Design review of a minibinder against a bacterial acyl-CoA thioester hydrolase

A tryptophan in a helix near the C terminus is the most distinctive residue of this site on the target, a bacterial acyl-CoA thioester hydrolase. A lysine sits beside it, with several loops and a strand nearby. The starting design, a 71-residue minibinder, meets this surface with a beta sheet.

Target sequence: MTSDIRIEQFPWRAMDKIRYGDTDRQGHVNNAVFATFLETGRVEVLYNATPRLAEPDCAFVLARLMLDFRAEILWPGEVIIGTRVASVGRSSLTLAQAVFQDGRCMATAETVIVQVDAATRKSRPLSPGAVKWLTPSVETSSN

Starting design: MLKSAKLYENKEGLVLELDFINKKGDEMRIIVIYDEDGIFTLKIFNHTKHKSSMKETKSLKKAIKIIKKLM

The predicted pose of the binder on its target:
């Protein structure tokens, strides 16, 4: 199951700083903080794009987060969060994310995001423009 | 300044990936997709400033102009 996960595999990249208060009694970054780092990464995809991804009356909600811890993150320093789109559904997208410290992959995640109507919270289809932006460009041919 | 260029084909079309350092020293990636409808889609990533954008054009000349401005 071990694969060589490298930052170059991720088109979206964000940085977050490790805070002294992020550490637990064992001197390691608390497990819950990894989710916060992943959120910093998701913002790059969902909200920092031009043109805007969400419909004007819609929001993105986190439906599922699957987090695999691979190594402890130690204060001090910073992390780099890599994000790529694994798949795009009708109203949802699945992100593959990884958290790096000093060039090493410390954690990986699978994140499911759903676009919802901001008022009713019912799912709403992604626009064709959002689908086009989010659809991954992956080399599949060896010709 | 140019760090790499990859040209390949996938189900979306012909893809050109450029990794480079721009004139301001920012790390950049541009992914250019030429699809079956004749549309160039440019997915632009500034890894230094943490900004991304997408542009579309049917014109090869405009696509090249955009790339040159960003390099």
């Amino acid at each position: 199951m071990t694969s060589d996960i490298r930052i170059e595999q991720f088109p979206w990249r964000a940085m977050d700083k490790i805070r002294y208060g992020d550490t637990d009694r064992q001197g390691h970054v608390n497990n819950a903080v990894f989710a916060t780092f992943l959120e910093t990464g998701r913002v790059e995809v969902l909200y920092n794009a031009t043109p805007r991804l969400a419909e004007p009356d819609c929001a993105f909600v986190l439906a599922r987060l699957m987090l695999d811890f691979r190594a402890e993150i130690l204060w001090p320093g910073e992390v780099i969060i890599g994000t790529r789109v694994a798949s795009v559904g009708r109203s949802s997208l699945t992100l593959a994310q990884a958290v790096f410290q000093d060039g090493r992959c410390m954690a990986t995640a699978e994140t499911v995001i759903v676009q919802v109507d901001a008022a009713t919270r019912k799912s709403r289809p992604l626009s064709p423009g959002a689908v086009k932006w989010l659809t991954p460009s992956v080399e599949t041919s060896s010709n | 300044m140019l760090k790499s260029a990859k040209l390949y084909e996938n189900k979306e079309g012909l893809v050109l990936e450029l990794d480079f350092i721009n004139k301001k020293g920012d790390e950049m990636r541009i992914i250019v997709i030429y699809d079956e409808d004749g549309i160039f889609t440019l997915k632009i990533f500034n890894h230094t400033k943490h900004k991304s954008s997408m542009k579309e054009t049917k014109s090869l000349k405009k696509a090249i102009k955009i790339i040159k401005k960003l390099m």

All structures and effects described here come from computation, and none from experiment. Each mutant is made from and compared with the reference, the best design so far, and every substitution is in the binder.

Mutant 1. K43E and E56Y change strands 4 and 5. Binder K43 hydrogen-bonds to the backbone of target K132, W133 and T135 and rests on W133, while binder E56 forms a salt bridge with target K132. In this mutant, the predicted interaction is greatly weakened. No reliable pose emerges. Glutamate cannot donate lysine's hydrogen bonds and tyrosine cannot form the salt bridge, so either loss could be responsible.

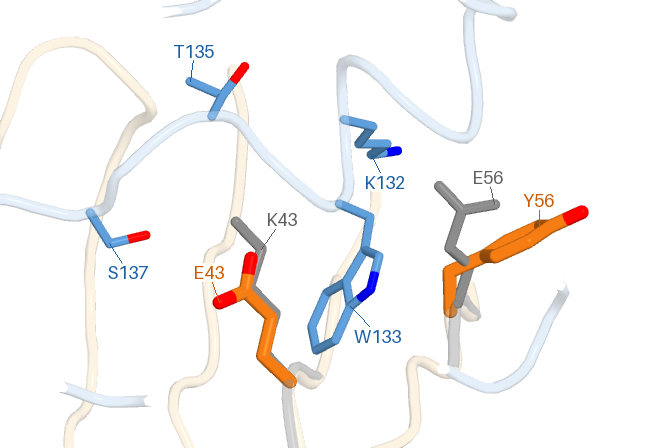
K43E and E56Y laid onto the reference pose, with old side chains gray, new ones orange, and target K132, W133, T135 and S137 blue. These views use one predicted model apiece and draw its polar contacts as dashes; the text counts only contacts that most of the models share.

Mutant 2. E56A alone removes the carboxylate that pairs with target K132. Under E56A, predicted binding is worse. The binder can no longer be placed with confidence, which suggests that the salt bridge, or glutamate's packing along the lysine, helps to position strand 5.

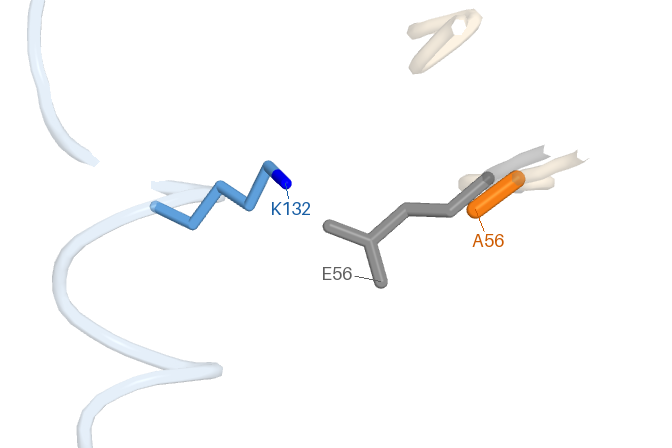
E56A beside target K132.

Mutant 3. I31V shortens a strand 3 residue that only grazes target S137. The mutant is expected to keep roughly the affinity of the reference, and is not carried forward. Valine makes the same marginal contact. The salt bridge from binder D35 to target K132 disappears at little apparent cost, so that pairing may be dispensable.

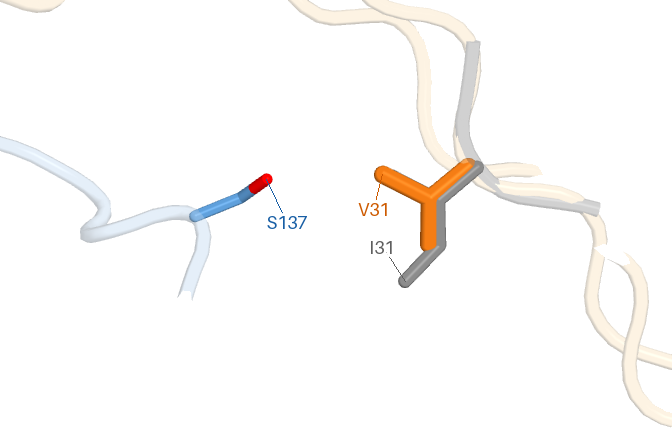
I31V near target S137.

Mutant 4. M54D replaces a strand 5 methionine that lies against target W133 and shares a backbone hydrogen bond with target T50. In the M54D mutant, the modelled interaction is much weaker. There is no dependable pose, probably because a short, charged side chain covers the indole poorly and is costly to remove from water.

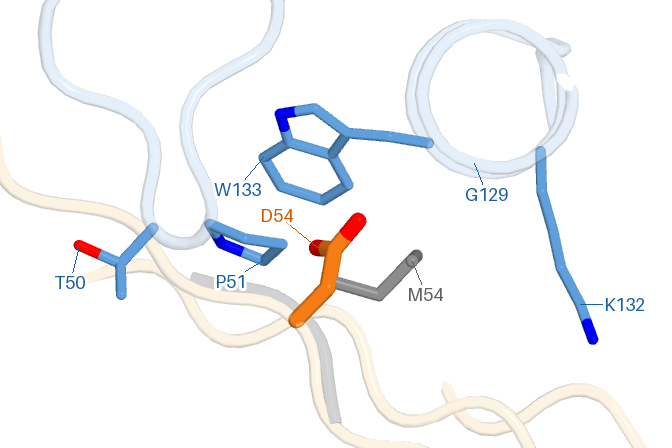
M54D laid onto the reference pose among target T50, P51, G129, K132 and W133.

Mutant 5. N10M, I33P, D35Q and F45Q come together. Binder N10 hydrogen-bonds to the backbone of target V138, I33 brushes target S137, D35 pairs with target K132, and F45 sits against target P11, W12 and W133. Under these substitutions, predicted binding is far worse. The complex has no well-defined arrangement. Proline may disrupt strand 3, and glutamine at 45 gives up aromatic packing, but the four effects cannot be separated.

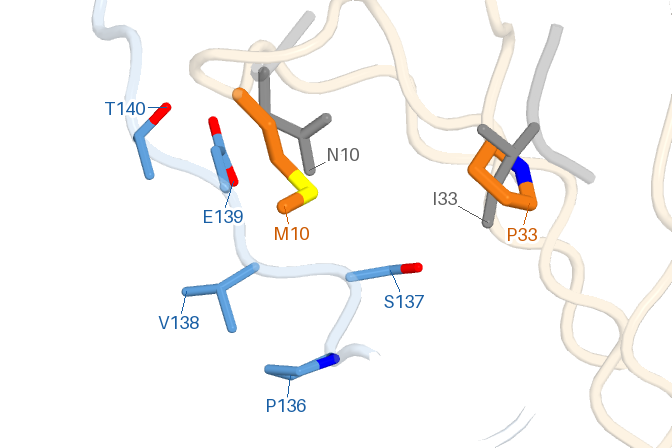
N10M and I33P laid onto the reference pose beside target P136 to T140.

Mutant 6. E56K reverses the charge of the residue paired with target K132. The mutant is predicted to lose much of its affinity. No reliable pose is found. Lysine costs more than alanine does here, consistent with repulsion from target K132 adding to the loss of the salt bridge.

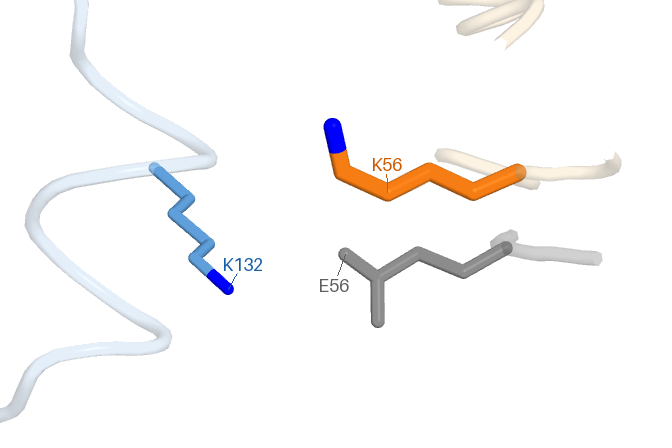
E56K beside target K132.

Mutant 7. S52D alters a strand 5 serine that touches target W133 and bonds backbone to backbone with target T50. In the S52D mutant, the computed interaction is weakened. Aspartate keeps both contacts and adds a hydrogen bond to target W12, so the contacts do not explain the loss. A negative charge close to target E44 is one possible cause.

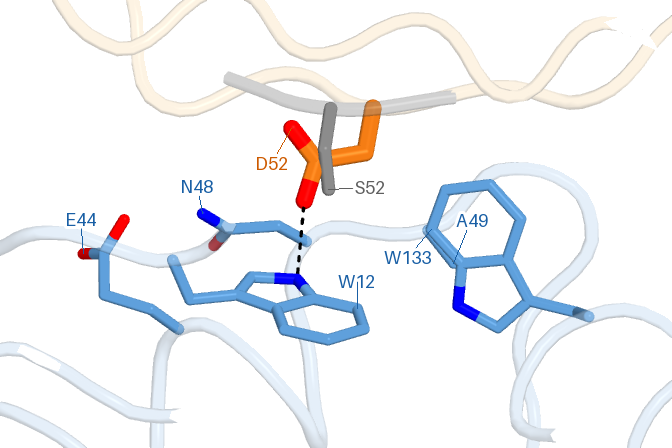
S52D among target W12, E44, N48, A49 and W133.

Mutant 8. E12V changes a loop residue that touches target T135 and hydrogen-bonds to target S137, and M54I changes the methionine at target T50 and W133. Under this pair, modelled binding is worse. Both new side chains still pack, but the hydrogen bonds to target S137 and T50 go, as does the one from binder N10 to target V138. Branched isoleucine may shift strand 5, though valine's loss of polarity could matter as much.

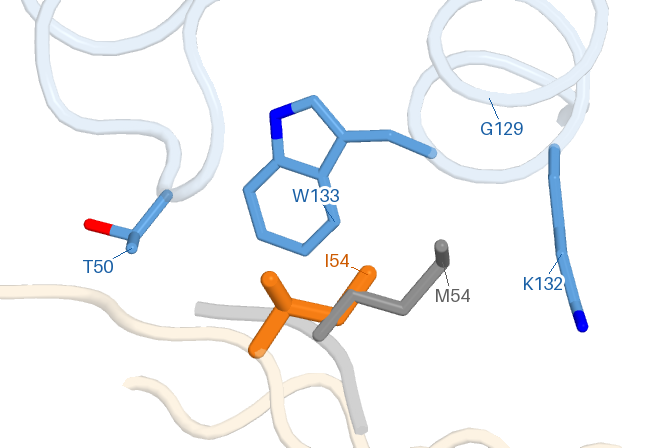
M54I among target T50, G129, K132 and W133.

Mutant 9. F45W enlarges the strand 4 ring that sits against target P11, W12 and W133. The mutant is predicted to gain affinity and replaces the starting design as the reference. Tryptophan keeps the same partners, and binder H47 now also presses against target P11. The broader ring probably fills this nonpolar patch more completely.

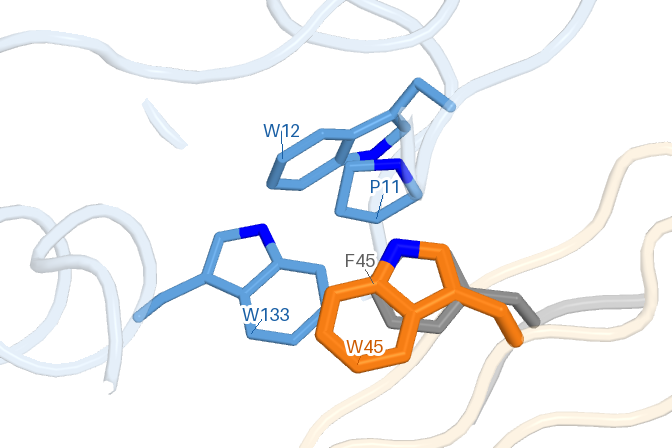
F45W with target P11, W12 and W133.

Mutant 10. R29L replaces a strand 3 arginine that hydrogen-bonds to the backbone of target E8 and lies close to target R13. In the R29L mutant, the predicted interaction is strengthened, and the substitution is carried forward. Leucine rests on target P11, plausibly extending the nonpolar contact while relieving repulsion from target R13. Elsewhere, binder H50 gains a hydrogen bond to target E44, and contacts along target S137 and V138 rearrange, with both gains and losses.

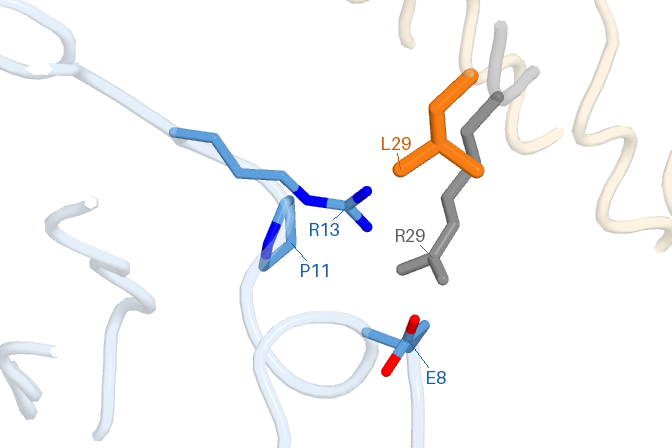
R29L with target E8, P11 and R13.

Mutant 11. S52D is now made with binder W45 and L29 in place. Here the serine touches target W133 and shares backbone hydrogen bonds with target N48 and T50. Under S52D, computed binding is far worse. This time no credible pose remains. Aspartate is disfavored in both backgrounds, perhaps because its charge is partly buried near target E44.

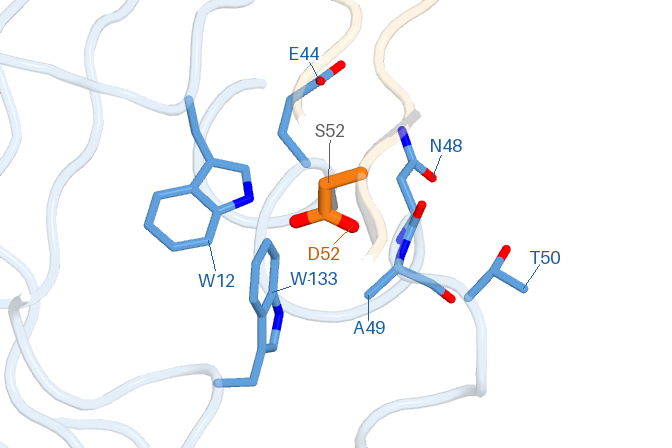
S52D laid onto the reference pose among target W12, E44, N48, T50 and W133.

Mutant 12. K43Y replaces the lysine bonded to the backbone of target K132, W133 and T135, and S53H replaces a strand 5 serine touching target T50. The mutant is expected to suffer a large loss of affinity. Its placement on the target is uncertain. Tyrosine probably cannot serve several carbonyls at a helix end as an ammonium group can, although the bulkier histidine may share the blame.

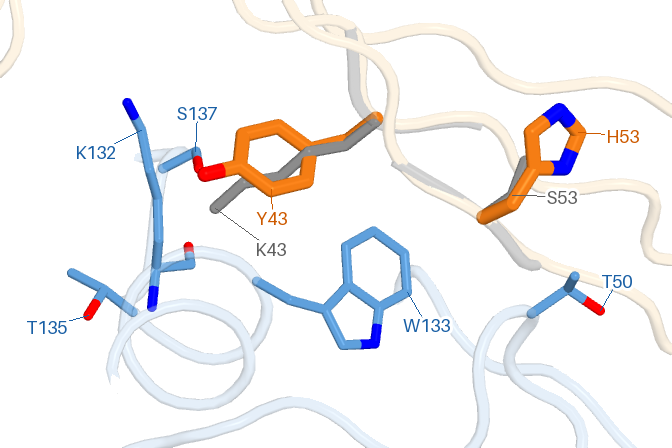
K43Y and S53H laid onto the reference pose near target T50, K132, W133 and T135.

Mutant 13. H50S and S52N both lie in strand 5. Binder H50 hydrogen-bonds to target R13, E44 and N48, while binder S52 contacts target N48, T50 and W133. In this mutant, the modelled interaction is stronger, and it becomes the reference. Binder S50 keeps only its backbone bond to target N48. Binder N52 retains the contacts with target T50 and W133 and hydrogen-bonds to target E44 and the N48 backbone. Its neutral amide can donate to a carboxylate, which may explain the contrast with aspartate.

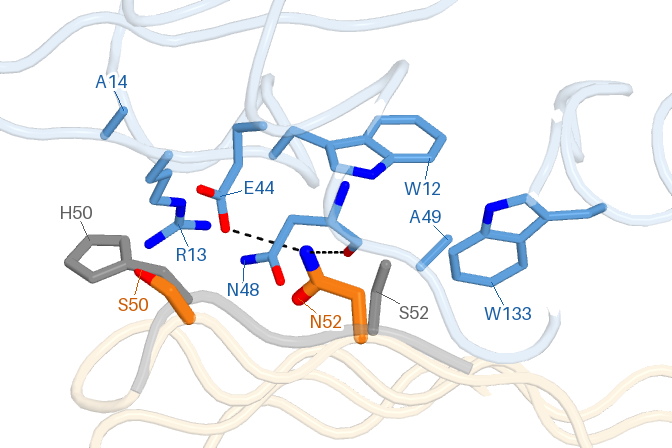
H50S and S52N among target W12, R13, E44, N48 and W133.

Mutant 14. Y8F, K11E, E12Q and E17I span the first two strands and their connecting loop. Binder Y8 hydrogen-bonds to the backbone of target S137 and lies along target V138 and E139, and binder E12 bonds to target S137. Binder K11 and E17 scarcely reach target T140 and S137, respectively. Under these substitutions, predicted binding is better, and all four are kept. F8 preserves the packing without the hydrogen bond, while Q12 bonds to and rests on target S137 and adds a bond to the target P136 backbone. Binder E11 has no steady contact, and I17 stays marginal. The glutamine's added contacts may help, but no substitution is isolated.

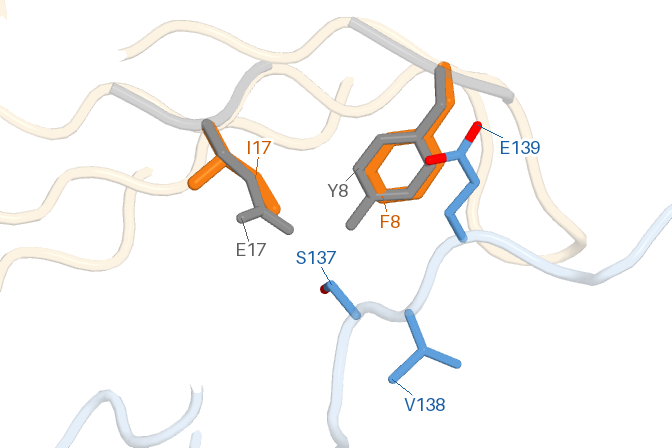
Y8F and E17I near target S137, V138 and E139.

Mutant 15. N52S removes the amide from the residue bonded to target E44 and N48, restoring serine. The mutant is predicted to lose affinity. Serine still meets target T50 and W133, but the bonds to target E44 and N48 vanish, including the one from binder S50. This single reversal suggests that asparagine contributes in its own right.

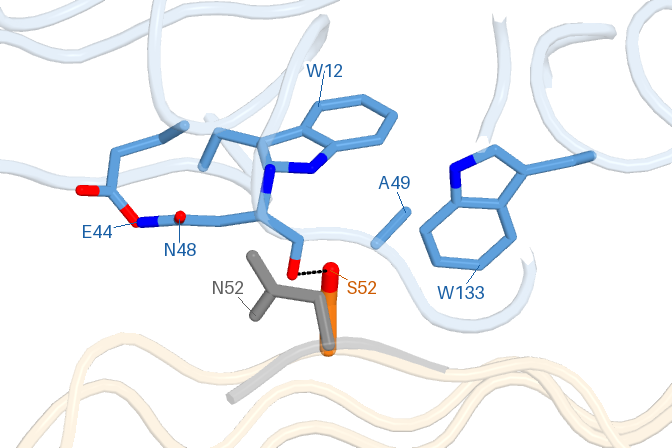
N52S among target W12, E44, N48, A49 and W133.

Mutant 16. F8V, N10D, K51I and M54D are combined. Binder F8 lies along target V138 and E139, N10 bonds to the target V138 backbone, K51 skims target N48, and M54 contacts target T50, K132 and W133. In this mutant, the computed interaction is greatly weakened. No trustworthy pose results. M54D could suffice, given its effect alone in mutant 4, though the other substitutions may add to the loss.

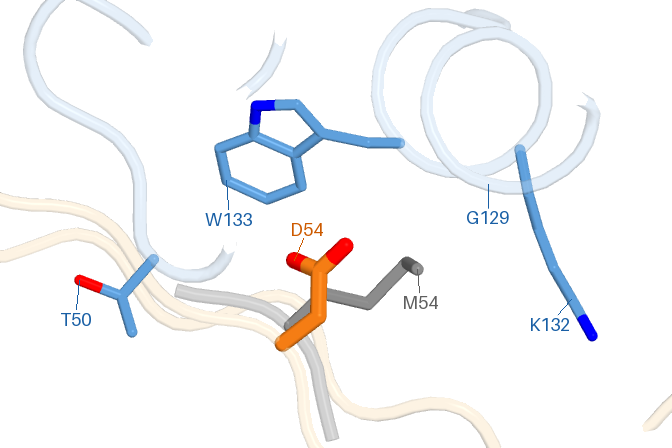
M54D laid onto the reference pose among target T50, G129, K132 and W133.

The best design is mutant 14, which carries Y8F, K11E, E12Q, E17I, R29L, F45W, H50S and S52N. Its interface is modelled with confidence, and its predicted binding is far better than that of the starting design.

Final sequence: MLKSAKLFENEQGLVLILDFINKKGDEMLIIVIYDEDGIFTLKIWNHTKSKNSMKETKSLKKAIKIIKKLM

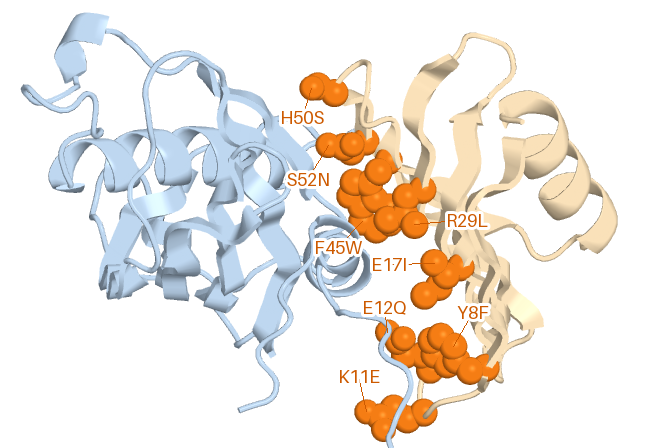
The whole final complex, with the target pale blue, the binder pale orange and side chains that differ from the start as orange spheres.

The predictions favor a sheet that covers target W133 and the adjoining P11 and W12 with nonpolar side chains: tryptophan at binder position 45, leucine at 29 and methionine at 54. Around that patch they favor glutamate at 56 to pair with target K132, asparagine at 52 to bond with target E44 and N48, and a strand 5 backbone bonded to target T50. Lysine at 43 appears to suit the backbone at the end of the target helix, although it is never changed alone. Phenylalanine at 8 and glutamine at 12 fit along target P136 to E139, with support only as part of a group. The predictions argue against aspartate at 52 or 54, against alanine and especially lysine at 56, and against keeping arginine at 29 beside target R13.